Client: The target is a PhnB-like domain-containing protein from Nocardioidaceae.

Its sequence: MRPVNVNLWINDGRIQEAVDHWVSLFPDSRVVSTMAYGEEAGELAGQPMAVVFELQGQAYTAINGGDTRFEPNESVSLAVPCDTQEEIDRLWTGLTDGGKGGPCGWLSDRFGFAWQVYPAALDDHLGDPEKAPRAVAYFMTLDGVPFSIADLEAAVKA

The starting minibinder: SEERRRRFLIGLLRILRVYIRQAGDRELLREISEYYERAEDGEFSPDEIMEALIAFARRHLERSR

In silico complex, binder last:
Amino acid sequence: MRPVNVNLWINDGRIQEAVDHWVSLFPDSRVVSTMAYGEEAGELAGQPMAVVFELQGQAYTAINGGDTRFEPNESVSLAVPCDTQEEIDRLWTGLTDGGKGGPCGWLSDRFGFAWQVYPAALDDHLGDPEKAPRAVAYFMTLDGVPFSIADLEAAVKA
Amino acid sequence: SEERRRRFLIGLLRILRVYIRQAGDRELLREISEYYERAEDGEFSPDEIMEALIAFARRHLERSR
Repeated sequence: MRPVNVNLWINDGRIQEAVDHWVSLFPDSRVVSTMAYGEEAGELAGQPMAVVFELQGQAYTAINGGDTRFEPNESVSLAVPCDTQEEIDRLWTGLTDGGKGGPCGWLSDRFGFAWQVYPAALDDHLGDPEKAPRAVAYFMTLDGVPFSIADLEAAVKA
Repeated sequence: SEERRRRFLIGLLRILRVYIRQAGDRELLREISEYYERAEDGEFSPDEIMEALIAFARRHLERSR
């Protein structure tokens, strides 16, 4: 059995644009394979039907299956734990370009997918009963802006 | 949609209330709980809820130790 992966349905057929965008933002990322529609698909023939790609070794599949009339939402998000402020700022800027920043490190990218960009240390703080209330209070103050590692650490130490 | 964003923000408000309760700040807990119920009843827009969330979070951060 292989690891569980995520399928990402791209409603408007822009799956190559989406994959190229995401792969460009993350280190150690690549397109793994592409499956195209055959001639029997009419206007879709030759277009990518599915693209398997990796972000930092994690596999994903973009699917060009047509417009479902559904949009992605915050009920599923791609979590991006970062080690440095430079990583947070770069990914926040890149992912919100053409999209919208939201609360608590969440954002909607230009394809409508939800991501949360946050300091990796947050997971440790949330597991610590002494620090968790203050860590949560800090990130609940964020709207449309990235986490600050320094501000998070200051909040949990006070 | 706007209603989806409103419900998401209400969820965040509920999470903050849990931590306010754990911290034992009974005045702040009463205030956020009353606000939460009014928000659940549809009284506030998403932008109003976001502003309130920030305000409650800042007050909690200043008061919890």

Consultant: All the structures and binding effects we discuss are computed predictions rather than measurements.

Client: The first design swaps I54K, in the binder's third helix. What happens?

Consultant: Computed binding goes up. I54 rests against the target's T141. Lysine keeps that contact and also reaches the target's D143, forming a salt bridge. Its long carbon stem and charged tip seem to suit this polar spot, even though the binder's E51 now lies near D143, acid beside acid. K54 is carried forward, and this design becomes the incumbent, the best so far.

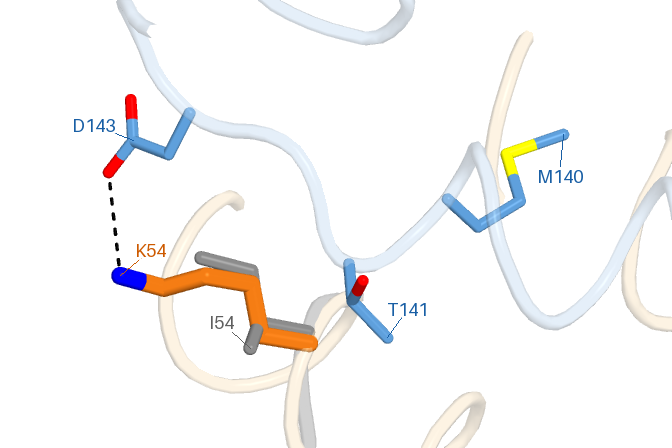
I54K beside target M140, T141 and D143, with the old side chain gray, the new one orange and target residues blue. The close-ups each come from a single predicted structure, whose polar contacts are dashed; the description keeps to bonds found in a majority of the models.

Client: And A57F, about one turn along that helix?

Consultant: The predicted effect is strongly negative. A57 sits against the target's M140, whereas the phenylalanine version cannot be placed on the target with any confidence. There are no new contacts to interpret, but a ring probably cannot fit where a methyl group does. Alanine stays.

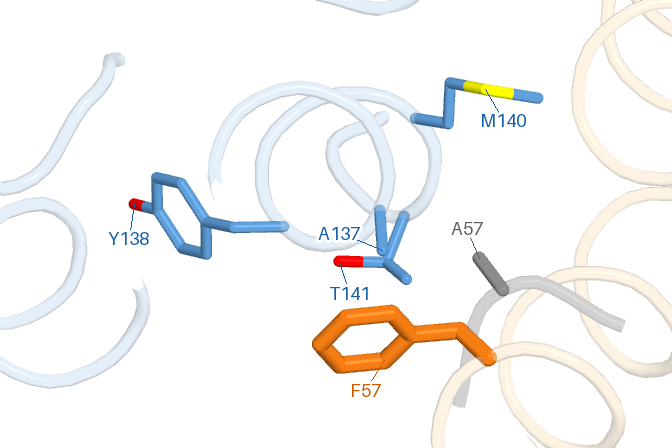
A57F with target A137, Y138, M140 and T141.

Client: What about L53M, also in the third helix?

Consultant: It ranks far higher than the incumbent. Both side chains touch the target's M140, but new contacts appear on the binder's first helix: L16 meets target A137, and A23 meets target P133. Unbranched, flexible methionine may adapt better around M140 and let the neighboring helix settle onto the target. M53 joins K54 in the incumbent.

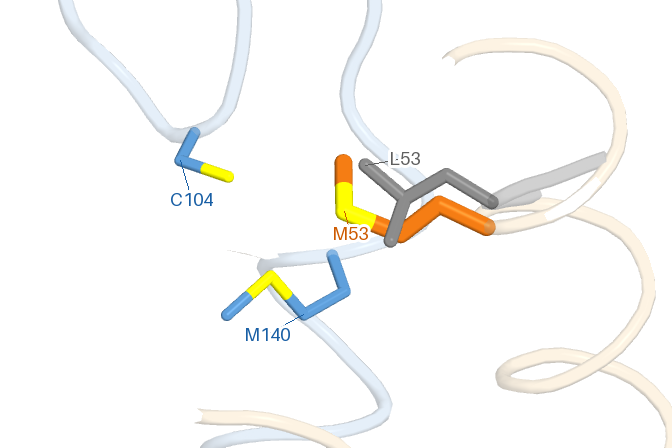
L53M alongside target C104 and M140.

Client: How does L12E, in the first helix, fare?

Consultant: Computed binding goes down sharply, so L12 remains. Leucine covers the target's P103, C104 and M140. Glutamate retains the last two but loses P103, and the binder's A23 leaves target P133. Pressing a charge into this nonpolar patch is the likely cost, and a new contact between binder R4 and target N73 does not make up for it.

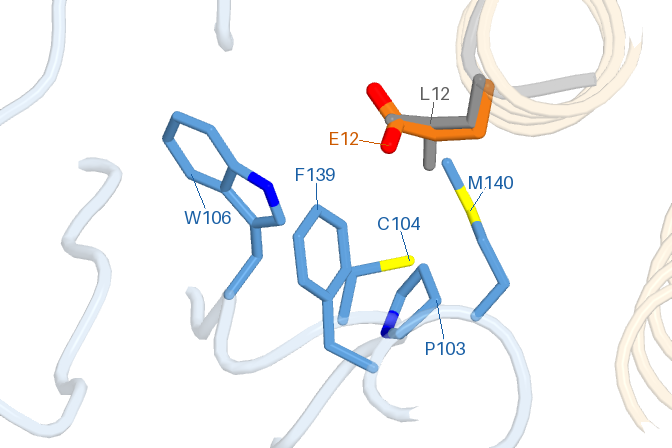
L12E among target P103, C104, W106, F139 and M140.

Client: What does L16V do, a turn further on?

Consultant: That design ranks much lower. L16 spans the target's A137 and M140, while valine reaches only M140. The binder's A23 and H60 also lose touch with target P133 and A137, respectively. Valine is hydrophobic too, but apparently too short to fill the space, and the incumbent keeps leucine.

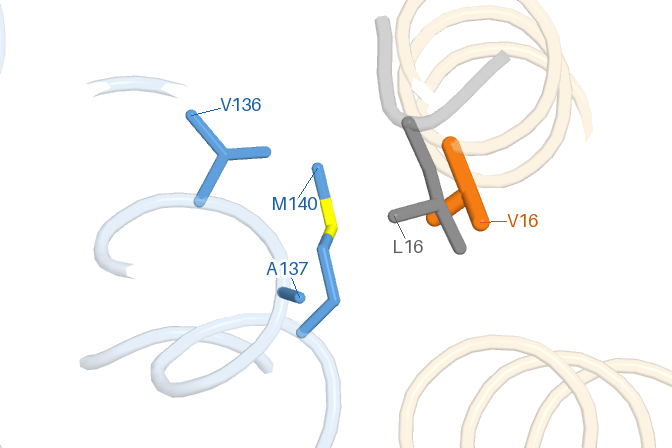
L16V near target V136, A137 and M140.

Client: And E62A, toward the end of the third helix?

Consultant: The predicted effect is neutral. Neither glutamate nor alanine makes a lasting contact with the target, which fits a position with little role at the interface. The swap is not carried forward.

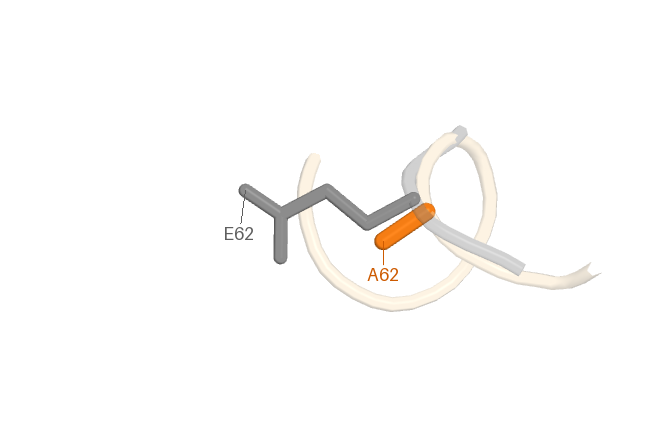
E62A, with no target residue close enough to draw.

Client: Next door in the binder's tail is R63H. How does it compare?

Consultant: It ranks lower. R63 only grazes the target's R134, and histidine has no consistent partner. So faint a contact does not explain the drop. The incumbent retains arginine.

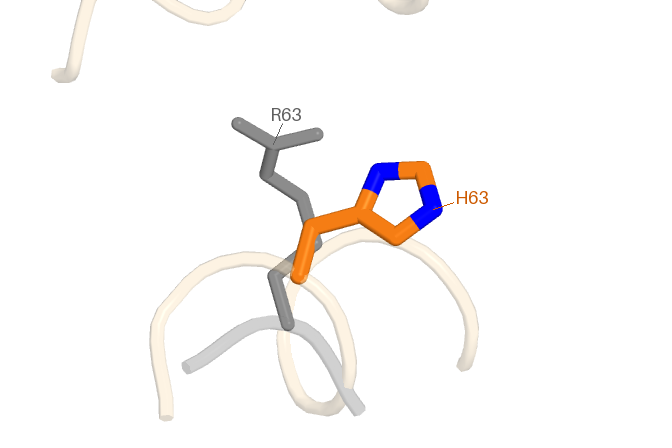
R63H, with no target residue within drawing range.

Client: Back in the first helix, what comes of Y19M?

Consultant: Computed binding is about unchanged. Methionine lies against the same target residues as tyrosine: A132, P133 and V136. Elsewhere, binder R65 gains a hydrogen bond to the backbone of target A158, while binder H60 loses target A137. Covering this patch appears to need neither the ring nor its hydroxyl. With no clear gain, Y19 stays.

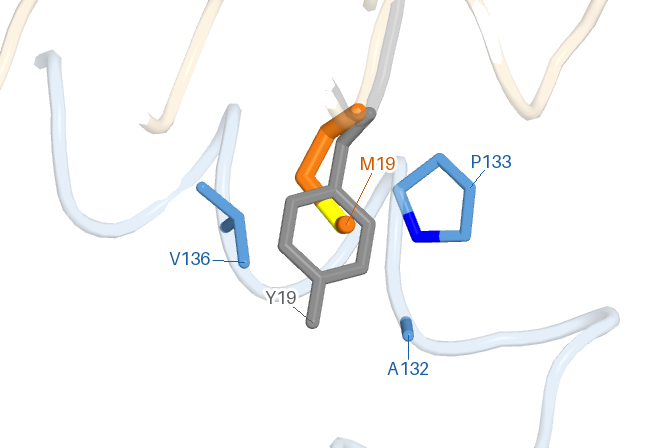
Y19M beside target A132, P133 and V136.

Client: F8Y adds a hydroxyl to a ring early in that helix. What is the result?

Consultant: The predicted effect is negative. F8 nestles against the target's E74, P103 and W106. Tyrosine loses W106, and the binder's L9 and L12 come away from target P103 and C104, respectively. The polar hydroxyl may push the ring out of position and loosen the packing around it. Phenylalanine is retained.

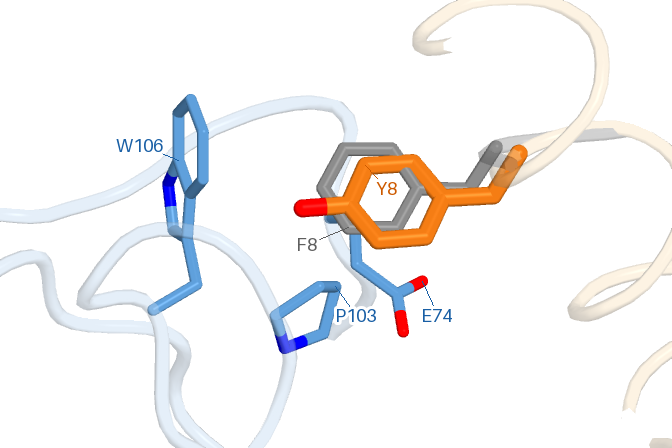
F8Y with target E74, P103 and W106.

Client: How about L61I, late in the third helix?

Consultant: Computed binding goes down. L61 touches the target's R134 and A137 and makes a backbone hydrogen bond to R134, while isoleucine holds only A137. Binder S64 picks up a backbone hydrogen bond to R134, but the contacts that arrived with M53 vanish, and binder R5 nears the similarly charged target K100. Branching closer to the backbone probably fits less well, so leucine stays.

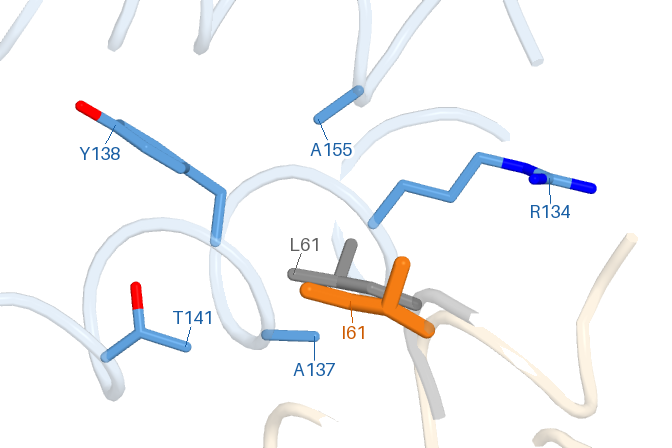
L61I among target R134, A137, Y138, T141 and A155.

Client: And M50I, toward the other end of that helix?

Consultant: It ranks far below the incumbent and is dropped. M50 bridges the target's P103 and D143, whereas isoleucine touches only D143. The binder also loses K54's salt bridge, L16's contact with target A137 and A23's with P133, and its R5 approaches target K100. A shorter, branched side chain here seems to disturb the seating of both helices.

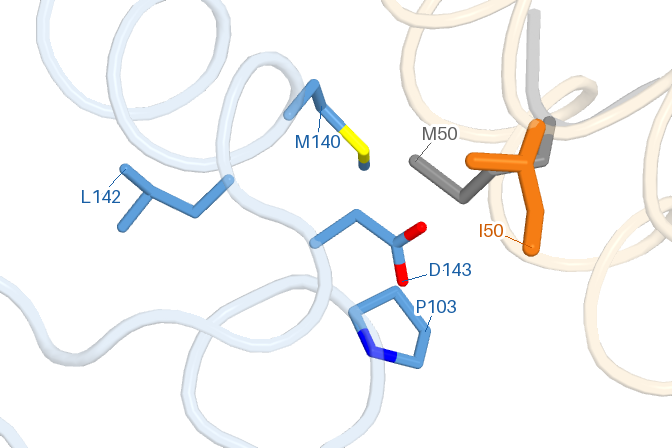
M50I near target P103, M140, L142 and D143.

Client: What happens with E31L, in the binder's second helix?

Consultant: The predicted effect is positive. Neither residue has a stable contact with the target, so the interface offers no explanation. Leucine might stabilize the binder's own fold, or removing a negative charge might help, but both are conjecture. The incumbent now carries L31, M53 and K54.

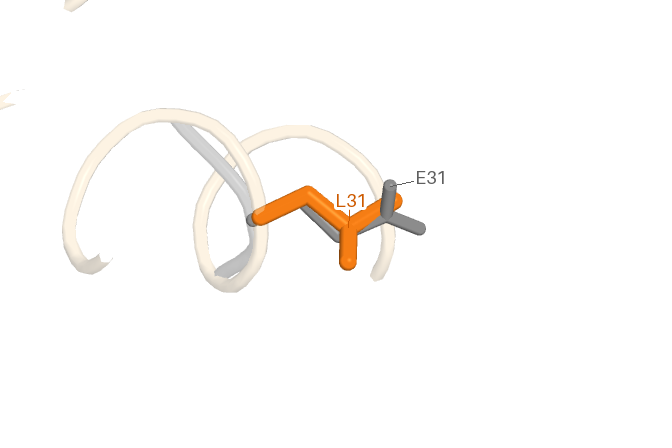
E31L, with no target residue near enough to show.

Client: Returning to binder position 19, what does Y19L give?

Consultant: Computed binding goes down a long way. Leucine keeps the target's P133 and V136 but misses A132. Binder L16 loses target A137, and binder Q22 loses its contacts with target P129 and P133, although binder R4 gains a hydrogen bond to the backbone of target P72. Since methionine is tolerated, reach probably matters more here than aromaticity. Tyrosine remains.

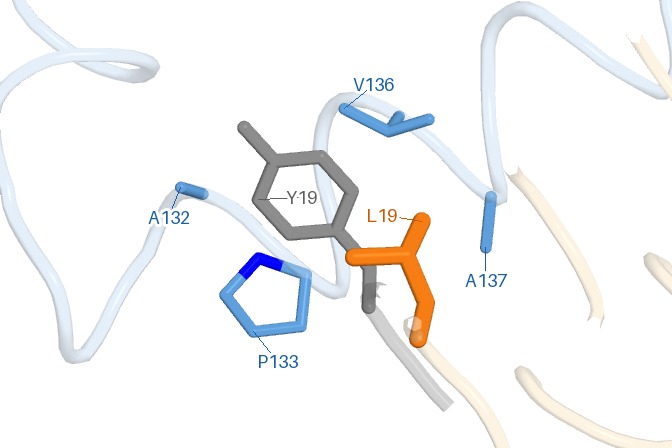
Y19L alongside target A132, P133, V136 and A137.

Client: And A57V in the third helix?

Consultant: This design ranks much lower. In the incumbent, A57 touches the target's A137 and M140. Valine trades M140 for T141, and the whole binder shifts. Its R4 picks up target P72, E74 and S108, while its L16 loses A137 and its Q22 loses P129 and P133. Taken with A57F, this suggests that even two extra methyl groups crowd the site, so A57 is kept.

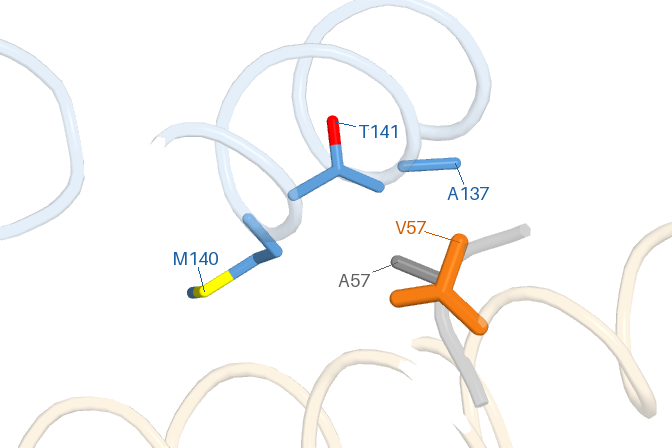
A57V beside target A137, M140 and T141.

Client: What about an aromatic side chain at binder position 61, L61Y?

Consultant: The predicted effect is large and negative. Tyrosine keeps the target's A137 and reaches A155, but gives up leucine's packing and backbone hydrogen bond with R134. The binder's L16 and Q22 lose the same contacts as with A57V, while its R4 bonds to the backbone of target P72. Both replacements at 61 lose R134, suggesting that leucine's shape suits this spot. It stays.

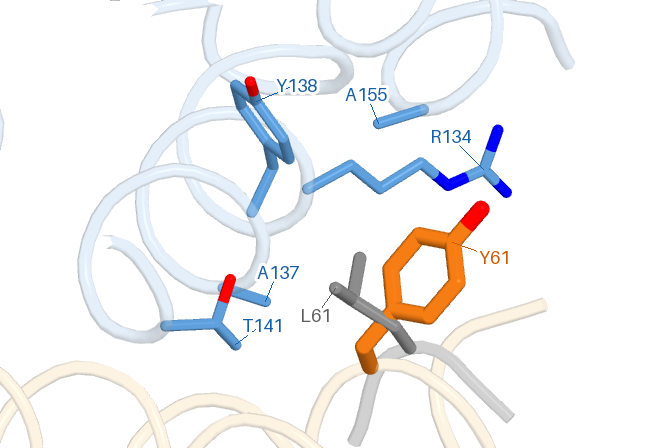
L61Y with target R134, A137, Y138, T141 and A155.

Client: How does Q22I, in the first helix, turn out?

Consultant: It ranks about level with the incumbent. Q22 forms a hydrogen bond to the backbone of target P129 and leans on P133, while isoleucine merely brushes both. That bond may be worth little, perhaps because water can satisfy the same groups. The swap is not adopted.

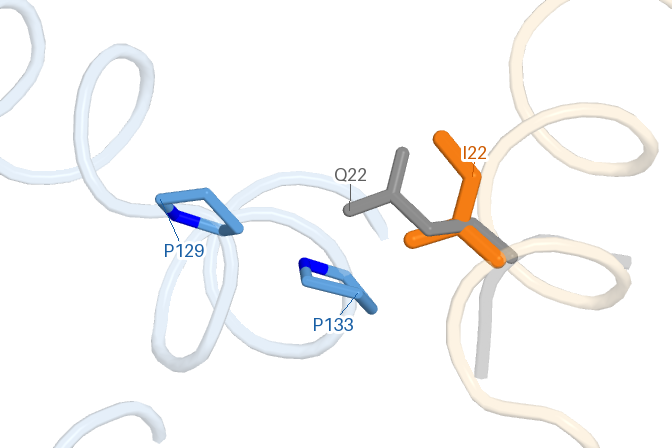
Q22I near target P129 and P133.

Client: And R58S, in the third helix?

Consultant: Computed binding goes down steeply. Arginine and serine each only skim the target's T141. Binder L16 loses target A137, and binder S64 gains a backbone hydrogen bond to target R134, which hardly accounts for so large a fall. Serine's weaker preference for helices could contribute. R58 is retained.

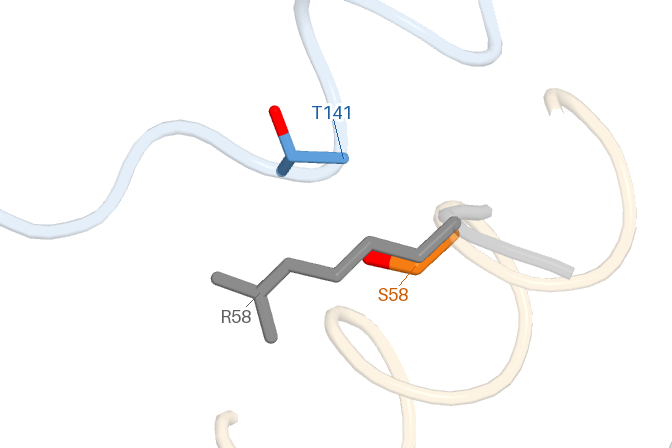
R58S beside target T141.

Client: What does M50N do in the same helix?

Consultant: It ranks far lower. Asparagine makes a hydrogen bond to the target's D143 but loses methionine's packing against both P103 and D143. As with M50I, the contact with P103 disappears, so a long nonpolar side chain is probably worth more here than a new polar bond. Methionine stays.

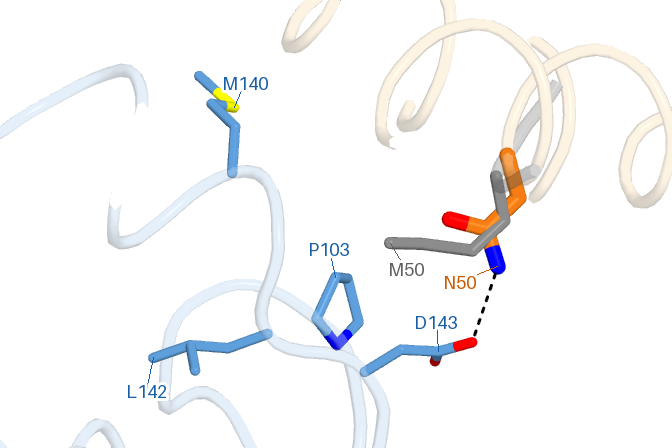
M50N among target P103, M140, L142 and D143.

Client: Which design is best overall?

Consultant: The one carrying E31L, L53M and I54K. It ranks far higher than the starting binder, and its interface is predicted with confidence.

Its sequence: SEERRRRFLIGLLRILRVYIRQAGDRELLRLISEYYERAEDGEFSPDEIMEAMKAFARRHLERSR

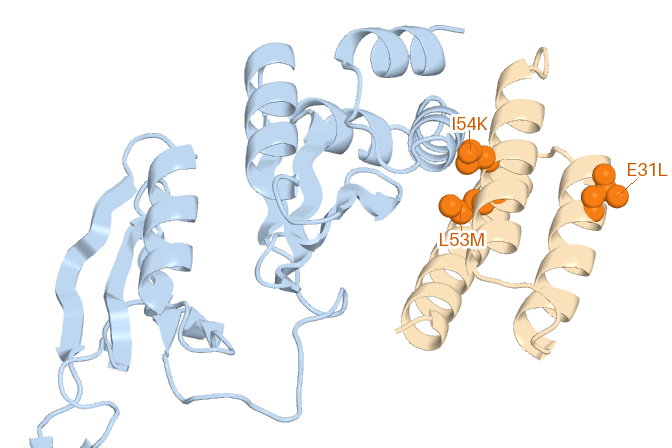
The final complex, with the target pale blue, the binder pale orange and the side chains changed by E31L, L53M and I54K as orange spheres.

Client: So what does this target want from a binder?

Consultant: The predictions favor closely fitted hydrophobic side chains on the binder's first and third helices, surrounding the target's M140 and extending to P103 and W106 on one side and A132 through A137 on the other. On the first helix, that means phenylalanine at 8, leucines at 12 and 16, and a long residue such as tyrosine or methionine at 19. On the third, it means flexible methionines at 50 and 53, a small alanine at 57, leucine at 61, and lysine at 54 to pair with target D143. The binder's L31, R58 and R63 are also favored, for reasons the contacts leave unclear.

The predictions argue against added charge or polarity at binder positions 8, 12 and 50, extra bulk at 57, shorter reach at 16, 19 and 50, and a different shape at 61. Even a swap between similar hydrophobic residues can move computed binding a long way, so length and branching deserve as much attention as hydrophobicity.